The starting design was a helical minibinder of 94 residues, set against the alpha subunit of phenylalanyl-tRNA synthetase from Flavobacteriaceae, or possibly one domain of it.

Target sequence: MRKDISIPEVSGVKVAAILENDETLEDKVWTVYLINQNKSDLETVLIVSEGNSETQKTSTLRKKIDILPAQSIAKIEFLQDELLAFENKFKVSYFLNHTLYHKDFIFEANSISEKQATQLQLIDKIGVLAQ

Starting binder sequence: REEEEDDFWEFLEDILEMFEKAKGMGVDEDQVEEAIELLLFYLDDLEEEDPEYGKAFAILKYRLRKILREDDPDPEEKLKAIIEAFKKFIRNIQ

A model of the two together, with the target as the first chain:
């Protein structure tokens, strides 16, 4: 009998779209953040993101973060309103405690909205977690 | 003021730096498999963006899959082979 082997969740690393006030636009905007809820730093963080709809694909964003400290966040990108209707995928890799990890973080089309936003745990802010 | 850089080439260097760092951290079979999966993970996006290097991408993917299937018990040698395969890829498309 094989059992379902549950890979330990890579807990503590999350991607969230956070609703923030934009001083320039005098309105609220969505910004995507990488969140490190671990007690250790993330090192050599590589991020690739793109949006997809049935008819369009955005350009690819690529970003490196040398170190994301324990219990901290980093901005990945400002999310234009037009992209809320897209699937937004963030491919992330990093070292945590000398081990290399990677994971896709996905916002399904139309999943980023104030109605779906909730209070985030590490950050005193309203946001939507990627799946 | 922001300088425009070739995002593609810079990202290749970032990937290489990541693998060189992994080599220094002590390697087991799980890390070798993760390294290959990660490289394939990023290569699909790079190939879609720059299909003119399609042959070089195909050769690299073939080499990585071969390394993954080998019964060599030495994971450090496998990681070296991955790094060398990636360096050859970069050289071929330079």
């Amino acid at each position: 009998m094989r059992k379902d082997i549950s890979i330990p969740e890579v807990s503590g690393v999350k991607v969230a779209a956070i609703l923030e006030n934009d001083e320039t636009l005098e309105d609220k905007v969505w910004t995507v953040y990488l969140i490190n809820q671990n007690k250790s730093d993330l090192e050599t963080v590589l991020i690739v993101s793109e949006g997809n709809s049935e008819t369009q694909k955005t350009s690819t964003l690529r970003k490196k973060i040398d170190i994301l400290p324990a219990q901290s966040i980093a901005k990945i990108e400002f999310l234009q309103d037009e992209l809320l209707a897209f699937e937004n995928k963030f491919k992330v890799s990093y070292f945590l405690n000398h081990t290399l990890y990677h994971k896709d973080f996905i916002f399904e089309a139309n999943s980023i909205s104030e109605k779906q936003a909730t209070q985030l745990q590490l950050i005193d802010k309203i946001g939507v977690l990627a799946q | 003021r922001e300088e425009e850089e070739d995002d593609f080439w810079e990202f290749l260097e970032d990937i290489l730096e990541m693998f060189e760092k992994a080599k220094g951290m002590g390697v087991d079979e799980d890390q070798v498999e993760e390294a290959i999966e990660l490289l394939l993970f990023y290569l699909d996006d790079l190939e879609e963006e720059d299909p003119e290097y399609g042959k070089a991408f195909a050769i690299l993917k073939y080499r990585l899959r071969k390394i993954l299937r080998e019964d060599d018990p030495d994971p450090e040698e496998k990681l070296k082979a991955i790094i060398e395969a990636f360096k050859k890829f970069i050289r071929n498309i330079q």

Its first two helices lay across the target's strands. In the middle, binder F11, M18, L38 and Y42 covered a largely hydrophobic surface that included target L46, V48, F95 and L100. Around the rim, binder side chains formed salt bridges with target E43, K57, R62, K64 and K91. All structures and outcomes described here were computed from models of the interface, and none was measured.

The first variant, I15P, was predicted to be severely damaging. Binder I15 had only grazed target L46, yet with proline there the binder had no reliable placement on the target. Proline lacks the backbone NH that a helix needs for hydrogen bonding, so it probably disrupted helix 1.

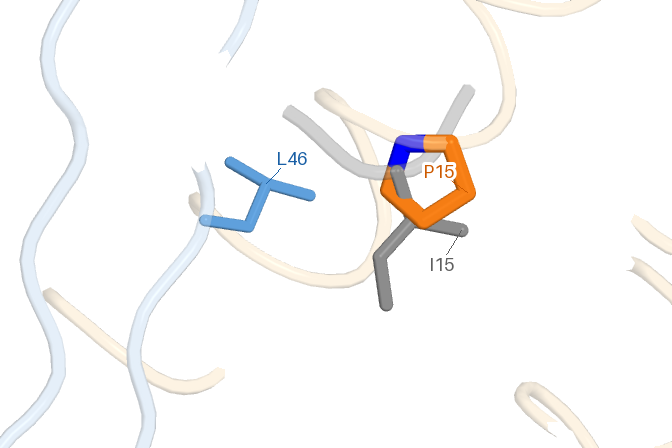
I15P overlaid on the earlier design's pose near target L46, with the old side chain gray, the new one orange and target residues blue. In every panel, a dashed line is a polar contact in that particular model; the text goes by what most predictions agree on, which may be fewer bonds.

M18F with E34L was computed to be favorable and became the best design so far. Binder F18 kept methionine's contacts with target T44, L46, F95 and L100 and also reached S93. On helix 2, binder L34 gave up glutamate's hydrogen bonds to target H102 and lay against target I7 and L100. Both mutations plausibly suited this greasy surface, but the binder also shifted as a whole, so neither could be credited alone.

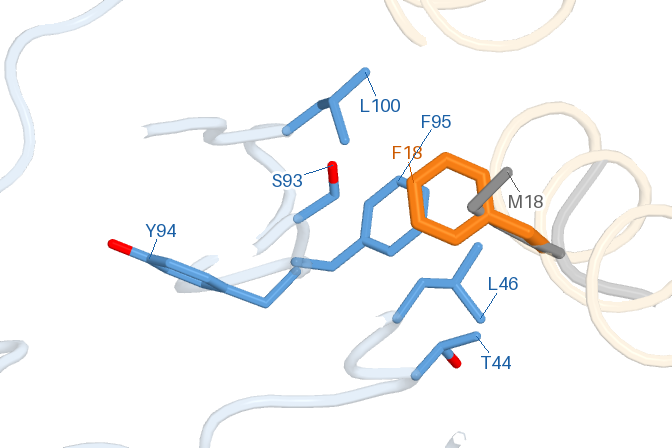
M18F among target T44, L46, S93, Y94, F95 and L100.

E33R and E49D together were predicted to be advantageous, and both were carried forward. Binder residue 33 loosened its contact with target I5, while the shorter D49 preserved the salt bridge to target R62. Binder D45 gained a backbone hydrogen bond to that same arginine. A closer fit around it may have helped.

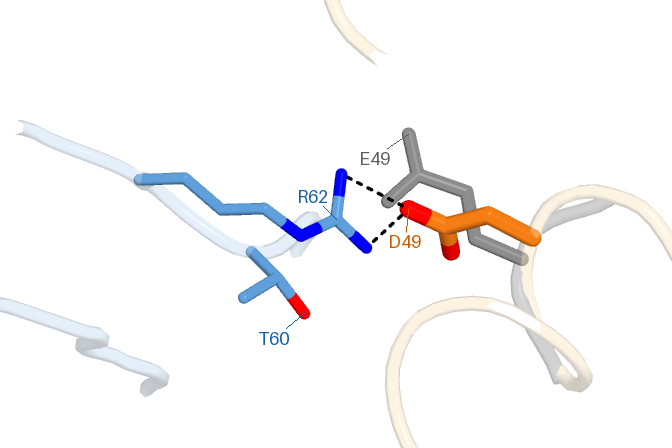
E49D beside target T60 and R62.

The combination of D14N, K21H and E37F was computed to be strongly unfavorable. Binder N14 still touched target K64 but had no charge to pair with it, and binder H21 replaced a salt bridge to target E43 with a hydrogen bond. Binder F37 packed against target I5. That added contact may have been poor compensation for two lost charge pairs, though the three effects could not be separated.

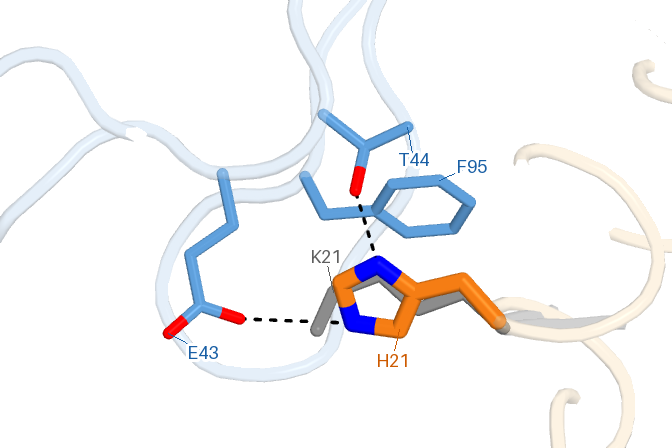
K21H with target E43, T44 and F95.

R1F, M25L and R69D came next, were computed to be favorable, and gave a new best design so far. Binder residue 1 had no lasting target contact before or after. Binder L25 stayed against target F95 and H98 but no longer reached T99. The clearest addition came from helix 3, where binder D69 formed a salt bridge with target R2 and binder L68 settled against the same residue. Turning a positive charge negative near an arginine was a plausible source of the gain.

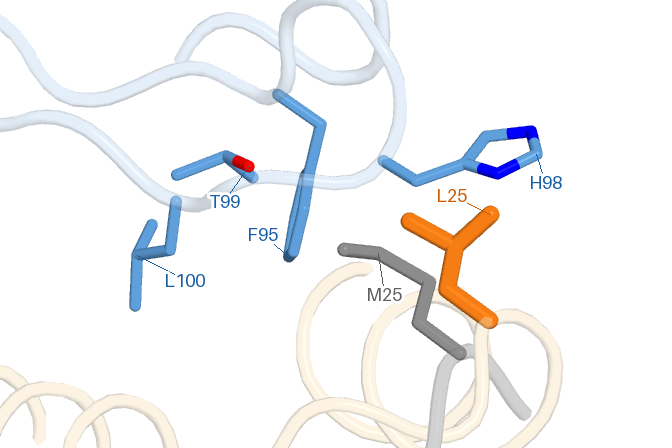
M25L near target F95, H98, T99 and L100.

Pairing F11W with A22G was predicted to be damaging. The larger binder W11 kept phenylalanine's contacts with target V48 and R62 and added L46 and K63. Binder G22, however, all but lost alanine's contact with target F95, and binder D7 lost a salt bridge to target R62. Glycine removes a packing methyl group and tends to loosen helices, which may have outweighed the wider reach of tryptophan.

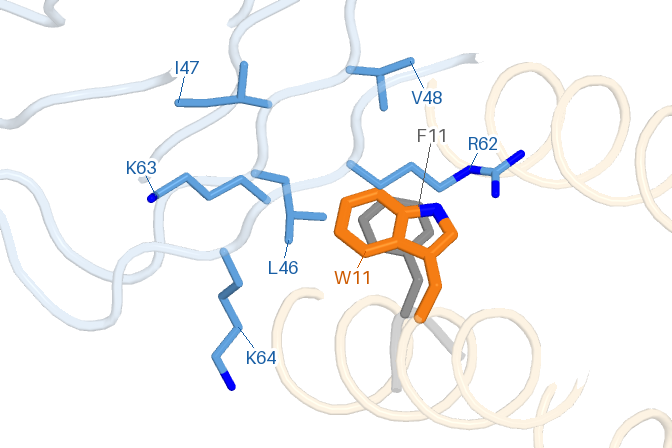
F11W surrounded by target L46, I47, V48, R62, K63 and K64.

On its own, A35L was predicted to be tolerated, with essentially no change, and it was not kept. Leucine packed against target L100, which alanine had only brushed. Several other contacts rearranged, and binder Q31 lost its hydrogen bond to the backbone of target L100, so gains and losses may have cancelled.

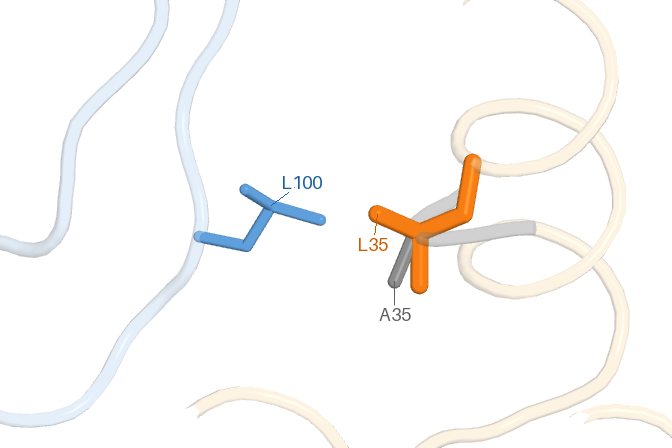
A35L next to target L100.

A heavily unfavorable result was computed for D7Y, E17D and L38S. Binder Y7 lost aspartate's salt bridge to target R62 and found no stable replacement, whereas binder D17 still paired with target K64. Binder L38 had rested on target L100 and H102, but serine made only faint contact with target S93 and H102. A small polar residue probably left this central spot underfilled, although the lost salt bridge could also have contributed.

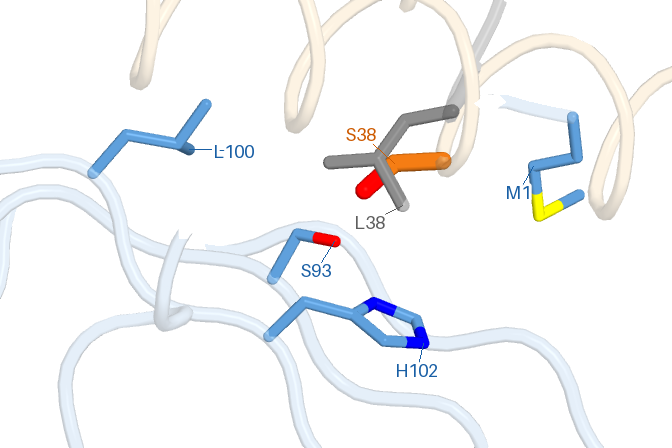
L38S with target M1, S93, L100 and H102.

Q31M, D45I and D49G were predicted to be very damaging as a set. Binder Q31 had hydrogen-bonded to the backbone of target L100, binder D45 to target T60, and both aspartates had formed salt bridges with target R62. None of the new side chains could supply those interactions. The variant could not be placed on the target with confidence, perhaps because polar anchors went from both ends of helix 2 at once.

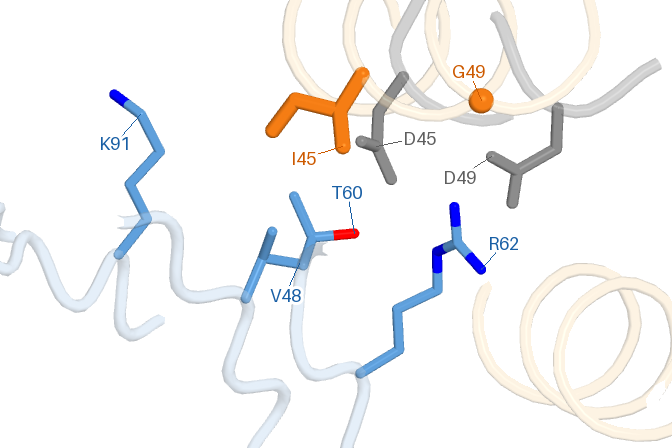
D45I and D49G near target V48, T60, R62 and K91.

D14E plus L25A was computed to be highly unfavorable. Binder E14 retained the negative charge and still touched target K64, but the salt bridge disappeared. Binder A25 no longer reached target F95 and scarcely met H98. Uncovering that aromatic ring was a plausible cost, though it was not tested apart from the glutamate.

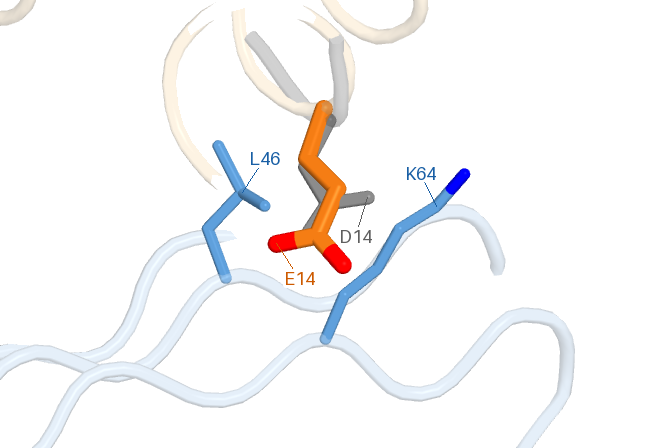
D14E beside target L46 and K64.

The variant carrying E17D, Q31M and F41H was predicted to be strongly damaging. Binder D17 held its salt bridge to target K64, but binder D14 lost its own. Binder M31 touched target L100 without glutamine's backbone hydrogen bond or its contact with target T99. Binder H41 hydrogen-bonded to target K91 and let go of target V48. Q31M had now appeared in two poor variants, suggesting a role for glutamine's amide without proving it.

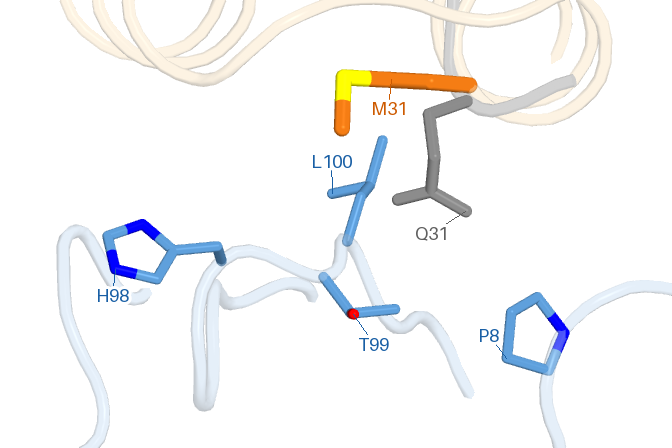
Q31M among target P8, H98, T99 and L100.

For E17Y with Y42I, the computed effect was sharply unfavorable. Binder Y17 lay against target T44 and gave up the salt bridge to target K64. Binder Y42 had covered target L46 and V48 while hydrogen-bonding to S93, whereas isoleucine only just reached V48. Tyrosine likely suited position 42 because its ring could cover the hydrophobic residues while its hydroxyl met the serine.

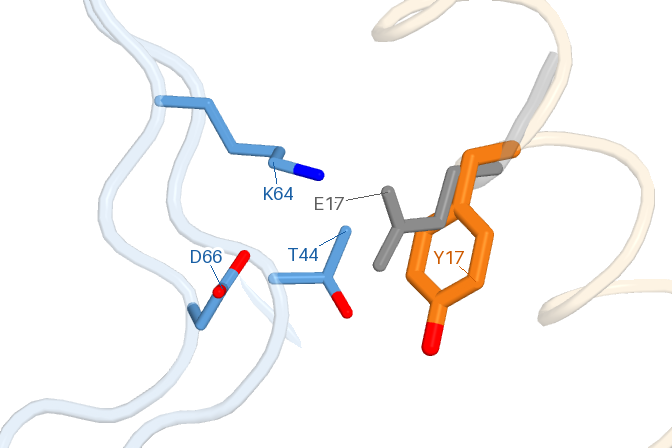
E17Y near target T44, K64 and D66.

The single mutation E37A was predicted to be advantageous and joined the best design so far. Binder E37 had packed against target M1, R2 and I5 without forming a salt bridge. Alanine kept the contacts with the two hydrophobic residues. It may have helped by removing an unpaired charge from their vicinity, and it is also a good helix former.

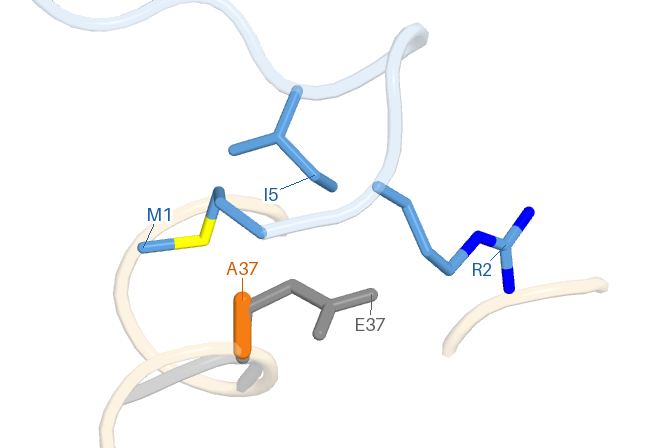
E37A with target M1, R2 and I5.

R33F, F41Y and D49N were computed to be unfavorable in combination. Binder F33 stayed on target I5, escaping arginine's like-charge approach to target R2 but losing a salt bridge with target D4. Binder Y41 left target V48, reached H102 and hydrogen-bonded to D104. Binder N49 traded its salt bridge to target R62 for a hydrogen bond to T60. The new hydrogen bonds apparently did not make up for the lost charge pairs and the reduced packing on target M1.

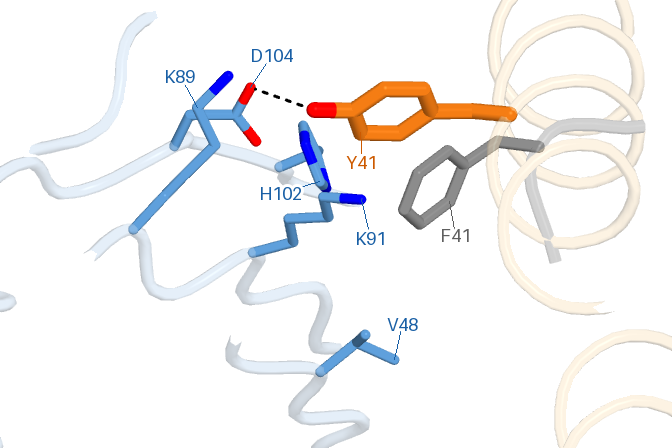
F41Y among target V48, K89, K91, H102 and D104.

F11W, L38I and F41D were predicted to be advantageous together, and all three were kept. Binder W11 again spanned target L46, V48, R62 and K63, and binder I38 preserved leucine's packing on target L100 and H102. Binder D41 replaced phenylalanine's packing on target V48 and K91 with a salt bridge to the lysine, which binder D45 also took up in place of target R62. The paired acids may have suited that lysine well. Tryptophan's return also pointed to A22G, or its pairing with F11W, as the earlier problem.

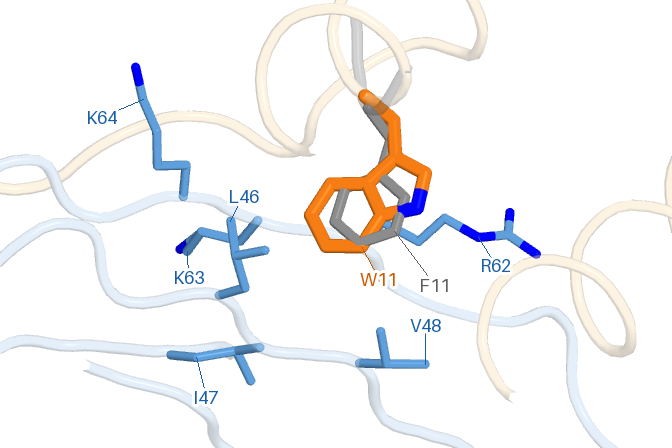
F11W alongside target L46, I47, V48, R62, K63 and K64.

L39V, G54S and K55R were computed to be neutral overall and were left behind. None of these binder positions made persistent contact with the target before or after mutation, and the interface changed only in small ways, consistent with the flat result.

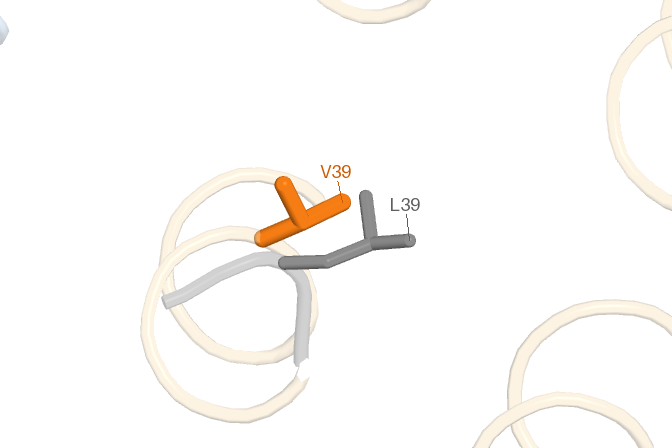
L39V, with no target residue close enough to be drawn.

E17D with D45G was predicted to be tolerated, leaving the best design so far in place. Binder D17 kept the salt bridge to target K64 and no longer sat close to the like charge of target D66. Binder G45 lost the salt bridge to target K91, but also shed an acid near target E50. These effects may have balanced, with binder D41 still available to the lysine. The result made E17D a less likely culprit in the earlier variants containing it.

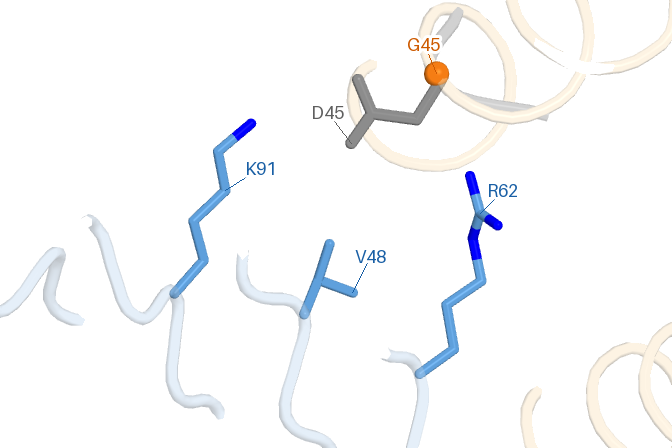
D45G near target V48, R62 and K91.

No appreciable change was computed for E2V, D6E and D14A, which were not adopted. Binder V2 picked up a contact with target K75. Binder E6 kept its backbone hydrogen bond with target R62 and added packing along R62, K63 and K64. Binder A14 still touched target K64 without a salt bridge. That bridge was therefore dispensable in this setting, and its loss alone may not explain the earlier results with D14N and D14E.

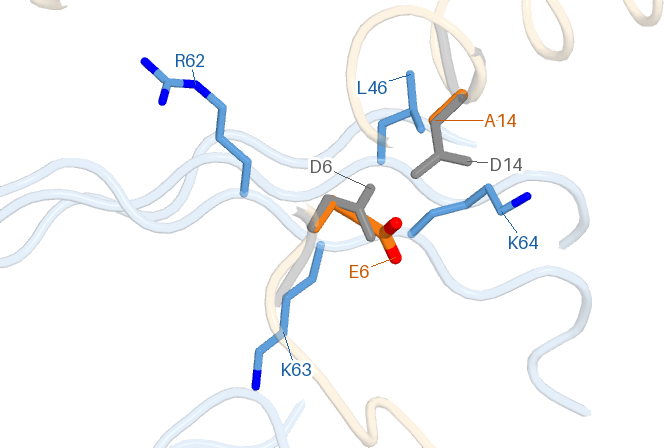
D6E and D14A with target L46, R62, K63 and K64.

The best design overall was the one completed by F11W, L38I and F41D. It also carried R1F, M18F, M25L, E33R, E34L, E37A, E49D and R69D. Its predicted interface was confident and far more favorable than the starting one.

Final binder sequence: FEEEEDDFWEWLEDILEFFEKAKGLGVDEDQVRLAIAILLDYLDDLEEDDPEYGKAFAILKYRLRKILDEDDPDPEEKLKAIIEAFKKFIRNIQ

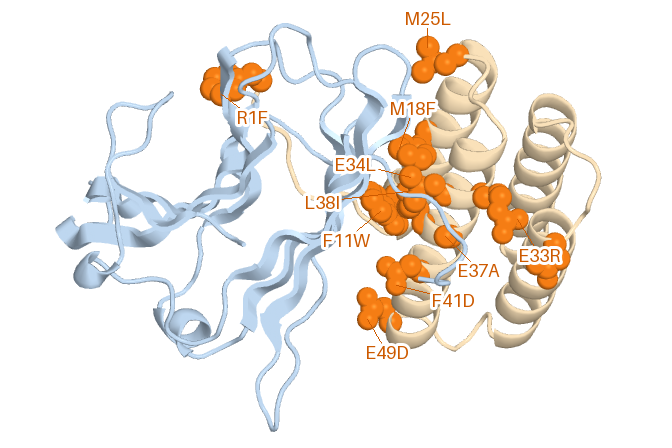
The whole final complex, with the target pale blue, the binder pale orange and side chains that differ from the start as orange spheres.

For this target, the predictions favored a well-filled hydrophobic center: aromatic side chains at binder 11 and 18 over target L46, V48 and F95, and tyrosine at binder 42 reaching target S93. They favored aliphatic residues at binder 25, 34 and 38 against target F95, L100 and H102, and a small alanine at binder 37 beside target M1 and I5. At the rim, they favored acids at binder 17, 41, 49 and 69, facing target K64, K91, R62 and R2 respectively. Lysine at binder 21 faced target E43, and glutamine at binder 31 met the backbone of target L100. The acids at binder 14 and 45 appeared more negotiable.

Most mutations came in groups, so these preferences remain largely inferences. The predictions argued against proline in helix 1, against shrinking the packing residues at binder 22, 25, 38 and 42, and against removing several polar anchors at once.